# Side-chain choices in a minibinder against ApaG

The target is ApaG, a bacterial protein associated with Co2+/Mg2+ efflux. The binding site lies mostly on its β-strands, where aromatic and aliphatic side chains sit among polar and charged ones.

Target sequence: MVSYVETTNEIEVTVRPVYLDGQSDLMNRRFVFGYFVRIDNNGFEEVQLLRRHWHIRDGNGQTREVEGEGVIGIQPLIGVGEFHEYNSFCVLGSFEGSMHGTYLMERTSGERFKVNIPRFFLTAAAN

Starting binder, a helical protein of 69 residues: SFTPEELVFIGVAMLAHKKKEYTDKEFRKEMNDFIDNAEVPKEVKKEAKEVFEEKFDEIKEYLKEKAKQ

In silico complex, binder last:
């Protein structure tokens, strides 16, 4: 299983994508991918995840963005040495593509900074 | 564009990729978290949780049978 990792200011983002062939519909060009996200706070103060911003590239030439508060209705507080995990899914109109993005974080001081979400590749293949 | 049932089975497929075995408590937690975090309307999430509980025993039995193979 492939994992993609990037660290920004001691915040480590790990993403593990999977192709969901049983939930995909090739005749209608509907390729469903799941992705597992883990965010580790390896820094020296608590952070809060305020917003997410995703860029999605589809192999059919389409691109789109998803931006919003937190991760689906919550803005988790991630303490020193702690982590937050969540899962989601993405639909492409082709057998391949990629995603990347940022989280907007806030320190206890009120300082805001962006954390990179590593670009990860989505490929429809037998698991 | 996903029905509540489709969302449930996307979650089941994802969790089957995540690890081989779950206790009932773990599986319920992971599925509820998945549904809550899904980028779908609130009403779809509510219905998906209902569908998941309605089909819970069937899903767990399917996973047990799959794990034996």
């Amino acid at each position: 299983m492939v994992s993609y990792v990037e660290t920004t200011n001691e915040i480590e983002v790990t993403v593990r994508p999977v192709y969901l062939d049983g939930q995909s519909d090739l005749m209608n060009r509907r390729f469903v991918f799941g992705y597992f996200v883990r965010i580790d706070n390896n820094g020296f103060e608590e952070v809060q995840l305020l917003r997410r911003h995703w860029h999605i590239r589809d192999g059919n030439g389409q691109t789109r963005e998803v931006e919003g508060e937190g991760v689906i209705g919550i803005q988790p507080l991630i303490g020193v040495g702690e982590f937050h995990e969540y899962n989601s899914f993405c639909v492409l109109g082709s057998f391949e593509g990629s995603m990347h993005g940022t989280y907007l974080m806030e320190r206890t001081s009120g300082e805001r900074f962006k954390v990179n979400i590593p670009r990860f590749f989505l490929t429809a293949a037998a698991n | 564009s996903f029905t509540p049932e489709e969302l449930v089975f996307i979650g089941v497929a994802m969790l089957a990729h995540k690890k081989k075995e779950y206790t009932d408590k773990e599986f319920r937690k992971e599925m509820n978290d998945f549904i809550d975090n899904a980028e779908v309307p609130k009403e779809v999430k509510k219905e998906a949780k209902e569908v998941f509980e309605e089909k819970f025993d069937e899903i767990k039995e399917y996973l047990k049978e799959k794990a034996k193979q």

All structures here are computed, and whether a change strengthens or weakens binding is a prediction that no experiment has checked. Each step makes one substitution in the current lead, the best binder so far, and is compared with it.

## Ala13→Gln

What does Ala13→Gln do in the binder's first helix? It gives a poorer predicted binder and is dropped. Alanine only grazes target Leu20 and Gln23. The glutamine variant cannot be placed reliably on the target, so crowding by the longer side chain is only a possible explanation.

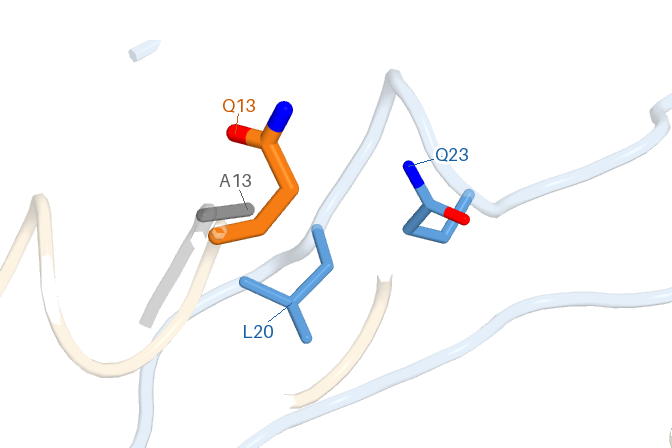
Ala13→Gln is shown with the old side chain in gray, the new one in orange, and target Leu20 and Gln23 in blue. In every panel, a dashed line is a polar contact in that particular model; only those that persist from model to model count as bonds in the text.

## Glu6→Phe

How does Glu6→Phe, trading a first-helix charge for a ring, fare? It is predicted to be tolerated, and the starting design stays. Packing against target Gln23 and Arg30 replaces a salt bridge to Arg30, while binder Phe2 loses contact with that arginine and binder His17 with target Val18. Gains and losses may cancel.

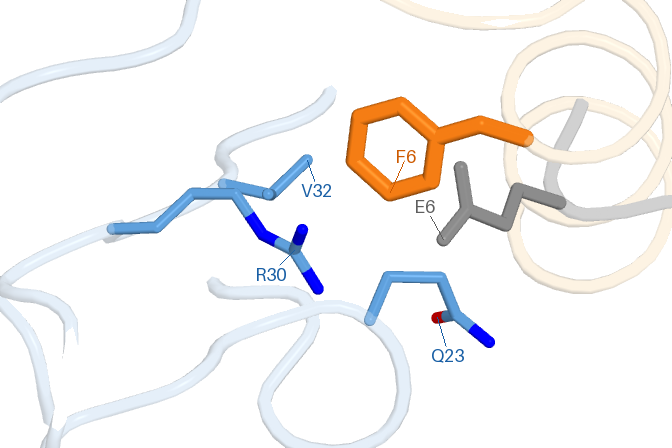
Glu6→Phe appears beside target Gln23, Arg30 and Val32.

## Glu39→Phe

What about the same exchange in a binder loop, Glu39→Phe? This is a better predicted binder and becomes the current lead. Glutamate forms a salt bridge with target Arg52, whereas phenylalanine lies against Arg52, Trp54, Val66 and Gly68. Covering this partly nonpolar patch is probably worth more than the charge pair.

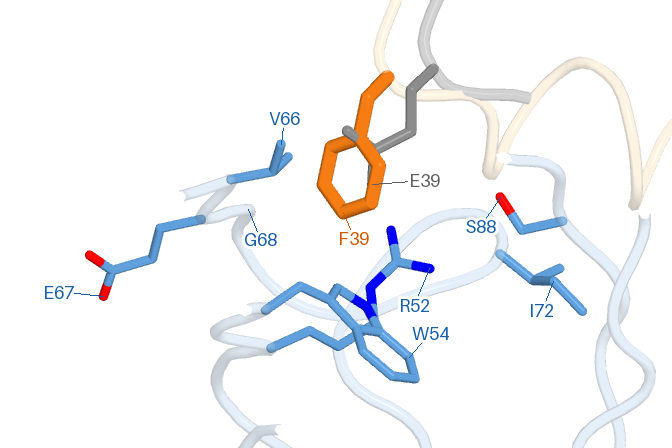
Glu39→Phe is drawn with target residues including Arg52, Trp54, Val66 and Gly68.

## Phe9→Pro

How does the first helix respond to Phe9→Pro? The substitution is expected to hurt and is not kept. Both residues merely brush target Gln23, so the likelier cause is the backbone: proline lacks the amide hydrogen that helical hydrogen bonding needs.

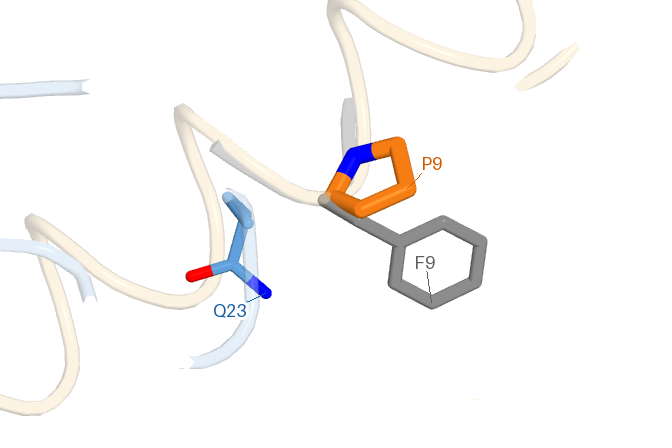
Phe9→Pro is shown near target Gln23.

## Phe39→Asp

What follows when Phe39→Asp puts a short acid in the loop? The change is predicted to be damaging, so phenylalanine stays. Packing against target Arg52, Trp54, Val66 and Gly68 disappears, and aspartate forms no lasting contact, even with the oppositely charged arginine.

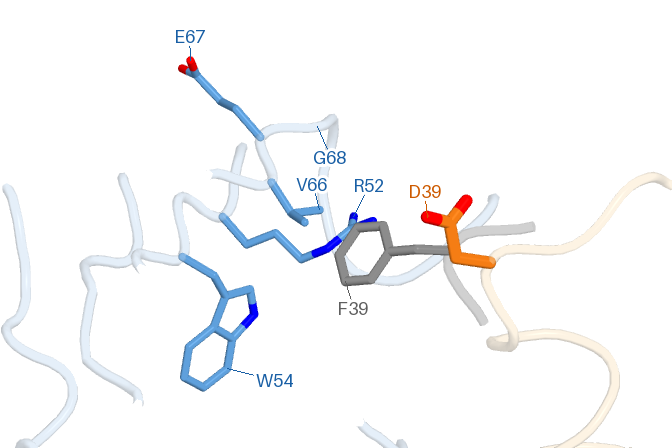
Phe39→Asp appears with target Arg52, Trp54, Val66 and their neighbours.

## Ile10→Ser

What is the effect of Ile10→Ser in the first helix? The result is a far poorer predicted binder, which is discarded. Isoleucine rests against target Gln23, Val32 and Phe89, while the serine variant yields no dependable model of the complex. A small polar group presumably cannot replace that hydrophobic bulk.

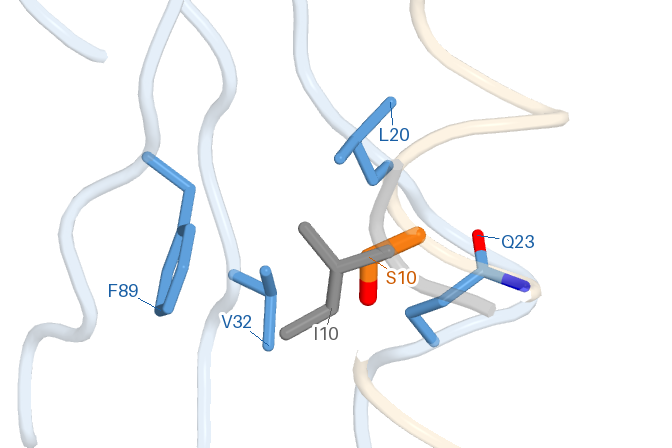
Ile10→Ser is drawn among target Leu20, Gln23, Val32 and Phe89.

## Phe39→Arg

How does Phe39→Arg, with its long, positive side chain, compare? It is expected to hurt, and the current lead stands. Arginine keeps only target Val66 among the ring's packing partners. It also brings its charge close to target Arg52, which probably repels it.

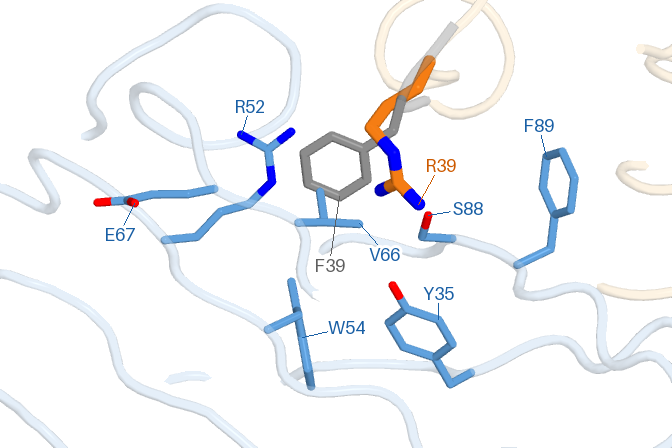
Phe39→Arg is shown with target residues including Arg52, Trp54 and Val66.

## Glu6→Trp

What does the larger ring of Glu6→Trp bring? Predicted binding is about the same, so glutamate remains. Tryptophan gives up the salt bridge to target Arg30, but hydrogen-bonds to the backbone of target Gln23 and lies against Arg30, Val32 and Val91. Additional contacts need not mean a net gain.

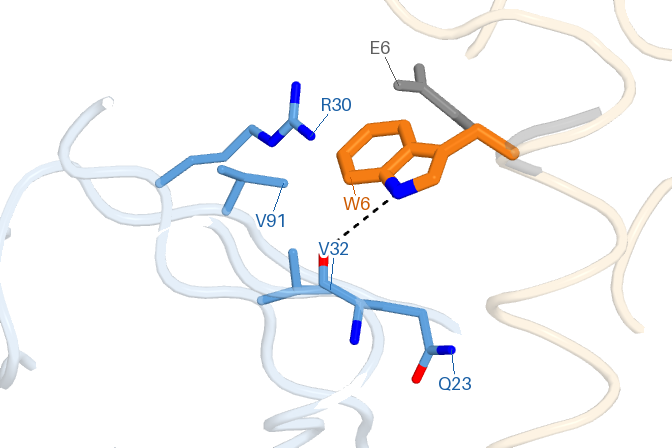
Glu6→Trp appears beside target Gln23, Arg30, Val32 and Val91.

## Phe34→Thr

How does Phe34→Thr play out in the second helix? It is predicted to be damaging and is set aside. Phenylalanine covers target Asn87, Ser88 and Phe89, while threonine holds no stable contact. Binder Ala38 now meets target Phe89, but binder Met14 loses target Leu20 and binder Phe39 loses target Arg52, suggesting that the ring helps seat the wider interface.

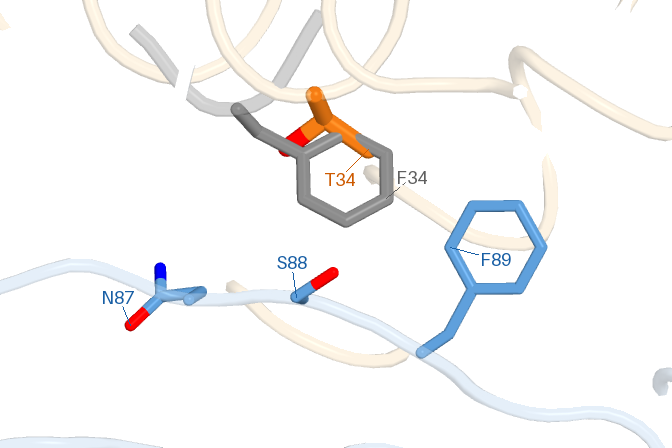
Phe34→Thr is drawn with target Asn87, Ser88 and Phe89.

## Ala13→Gln alongside Phe39

What does Ala13→Gln do now that the binder carries Phe39? It is expected to hurt greatly, and alanine is retained. Both side chains sit against target Gln23, so the contacts do not explain the loss, though space may be tight.

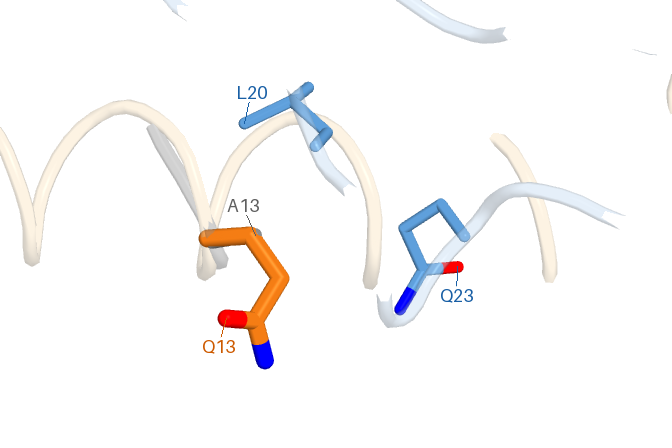
Ala13→Gln is shown next to target Leu20 and Gln23.

## Asp33→Ile

Does Asp33→Ile, in the second helix, shift the prediction? It is predicted to be tolerated, leaving the current lead in place. Aspartate touches target Ile72 and isoleucine has no consistent partner, so that contact appears to contribute little.

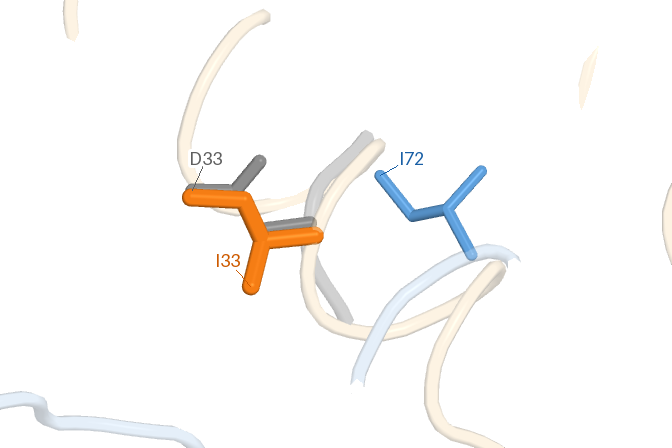
Asp33→Ile appears near target Ile72.

## Phe9→Asn

What comes of placing a polar amide in the first helix through Phe9→Asn? The substitution is predicted to be advantageous and is carried forward. Asparagine, like phenylalanine, only skims target Gln23, so the contacts offer no explanation. One possibility is that removing a poorly buried hydrophobic ring benefits the binder.

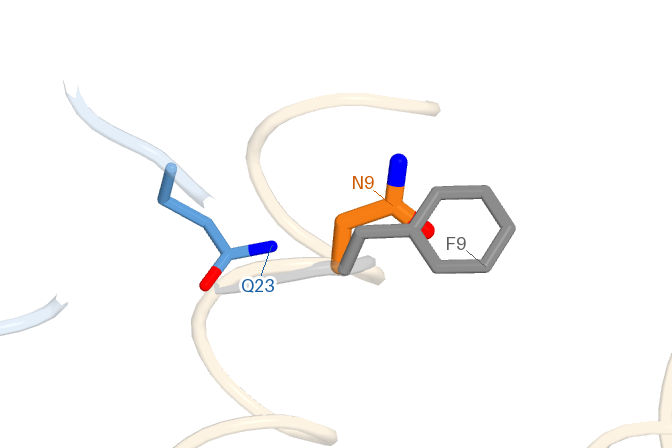
Phe9→Asn is drawn beside target Gln23.

## Val44→Leu

How much does Val44→Leu in the third helix matter? The variant is an equally good predicted binder and is not adopted. Neither residue keeps contact with the target, and both are aliphatic, which fits the lack of change.

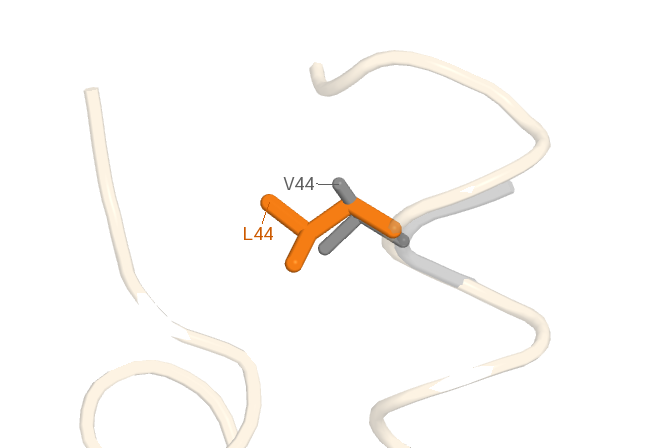
Val44→Leu is shown with no target residue near enough to draw.

## Phe39→Ser

What happens when Phe39→Ser makes the loop residue small and polar? It is predicted to be severely damaging, so the ring stays. Phenylalanine lies against target Arg52, Trp54 and Val66, while serine scarcely reaches Arg52 and Val66. With no charge introduced, lost packing is the likely cause.

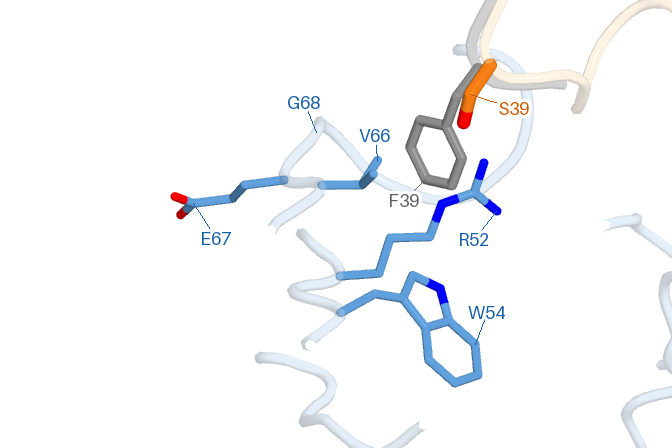
Phe39→Ser appears with target residues including Arg52, Trp54 and Val66.

## Phe2→Ile

How does Phe2→Ile fare in the binder's N-terminal loop? It is expected to help and joins the current lead. Phenylalanine touches target Arg30, Phe89 and Val91, whereas isoleucine keeps only Phe89. The smaller side chain may fit more comfortably, but the contacts alone do not account for the gain.

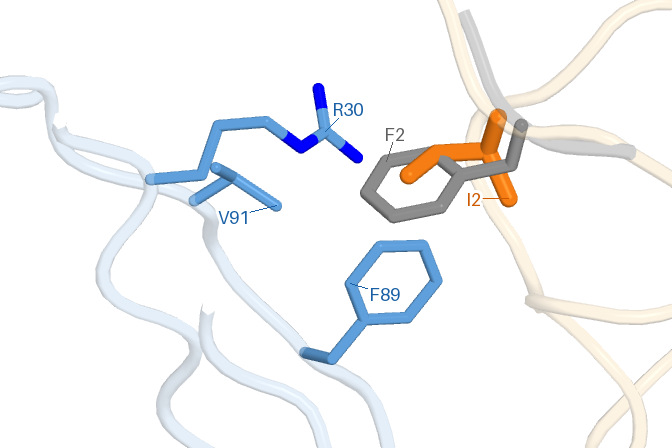
Phe2→Ile is drawn with target Arg30, Phe89 and Val91.

## Ile2→Leu

Does moving the side-chain branch with Ile2→Leu make a difference? The swap is predicted to be tolerated, and isoleucine stays. Both isomers rest on target Phe89, which seems to accept either shape.

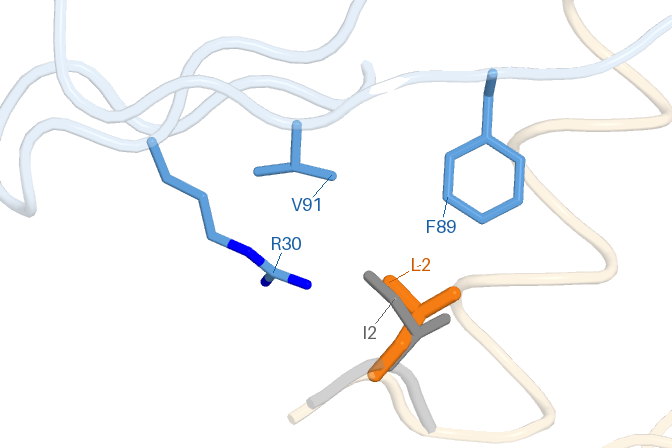
Ile2→Leu is shown near target Arg30, Phe89 and Val91.

## Ala13→Ser

What does the added hydroxyl of Ala13→Ser do? It is expected neither to help nor to hurt, so alanine remains. Serine preserves the contact with target Gln23. Set beside the glutamine results, this suggests that size matters more than polarity here.

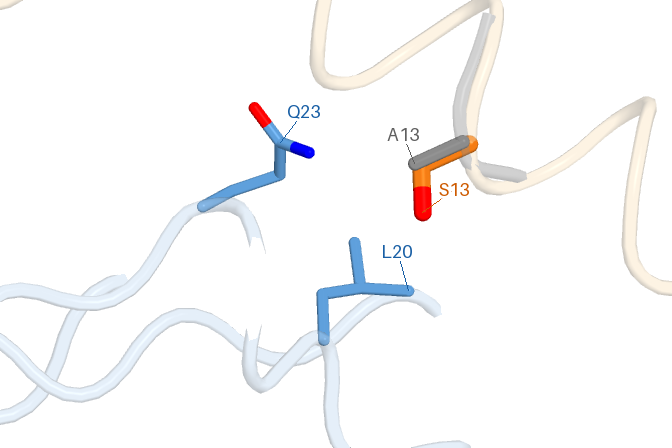
Ala13→Ser appears beside target Leu20 and Gln23.

## Phe39→Glu

How does Phe39→Glu, restoring the starting residue, compare with the current lead? It makes a poorer predicted binder and is not kept. Glutamate touches target Val66 but loses the ring's packing against Arg52 and Trp54, and the original salt bridge does not return. Binder Asn37 also loses its backbone hydrogen bond with target Arg52.

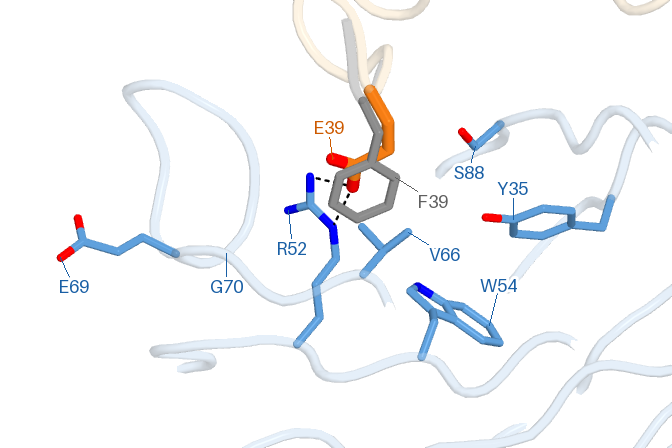
Phe39→Glu is drawn with target residues including Arg52, Trp54 and Val66.

## Phe2→Ile + Phe9→Asn + Glu39→Phe

The best design carries Phe2→Ile + Phe9→Asn + Glu39→Phe. It is a far better predicted binder than the start, and its interface is modelled with confidence.

Final sequence: SITPEELVNIGVAMLAHKKKEYTDKEFRKEMNDFIDNAFVPKEVKKEAKEVFEEKFDEIKEYLKEKAKQ

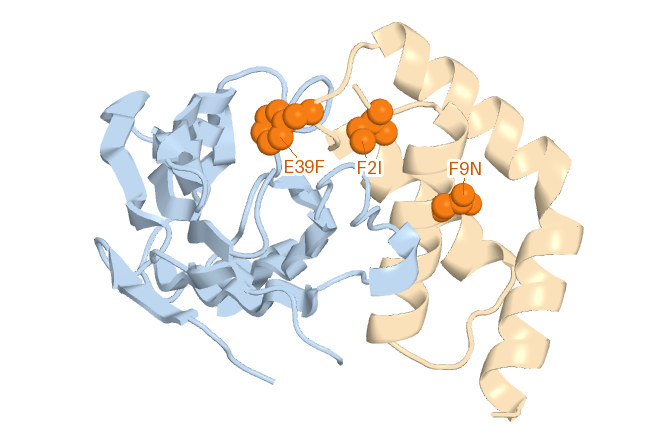
The final complex shows the target in pale blue and the binder in pale orange, with side chains that differ from the start as orange spheres.

## What ApaG wants from a binder

The predictions favor large hydrophobic side chains at three binder positions: Ile10 against target Val32 and Phe89, Phe34 across target Asn87 to Phe89, and Phe39 on target Arg52, Trp54 and Val66. Binder Leu7, Met14, His17, Lys18 and Asn37 also line the modelled interface, but their preferences are untested.

Elsewhere on the binder, they favor isoleucine or leucine at position 2, asparagine over phenylalanine at 9, and a small residue such as alanine or serine at 13. Position 6 accepts glutamate or an aromatic ring about equally, and the substitutions at 33 and 44 change little.

The choices predicted to be damaging are proline at binder position 9, serine at 10, glutamine at 13, threonine at 34, and a charged or small polar residue at 39.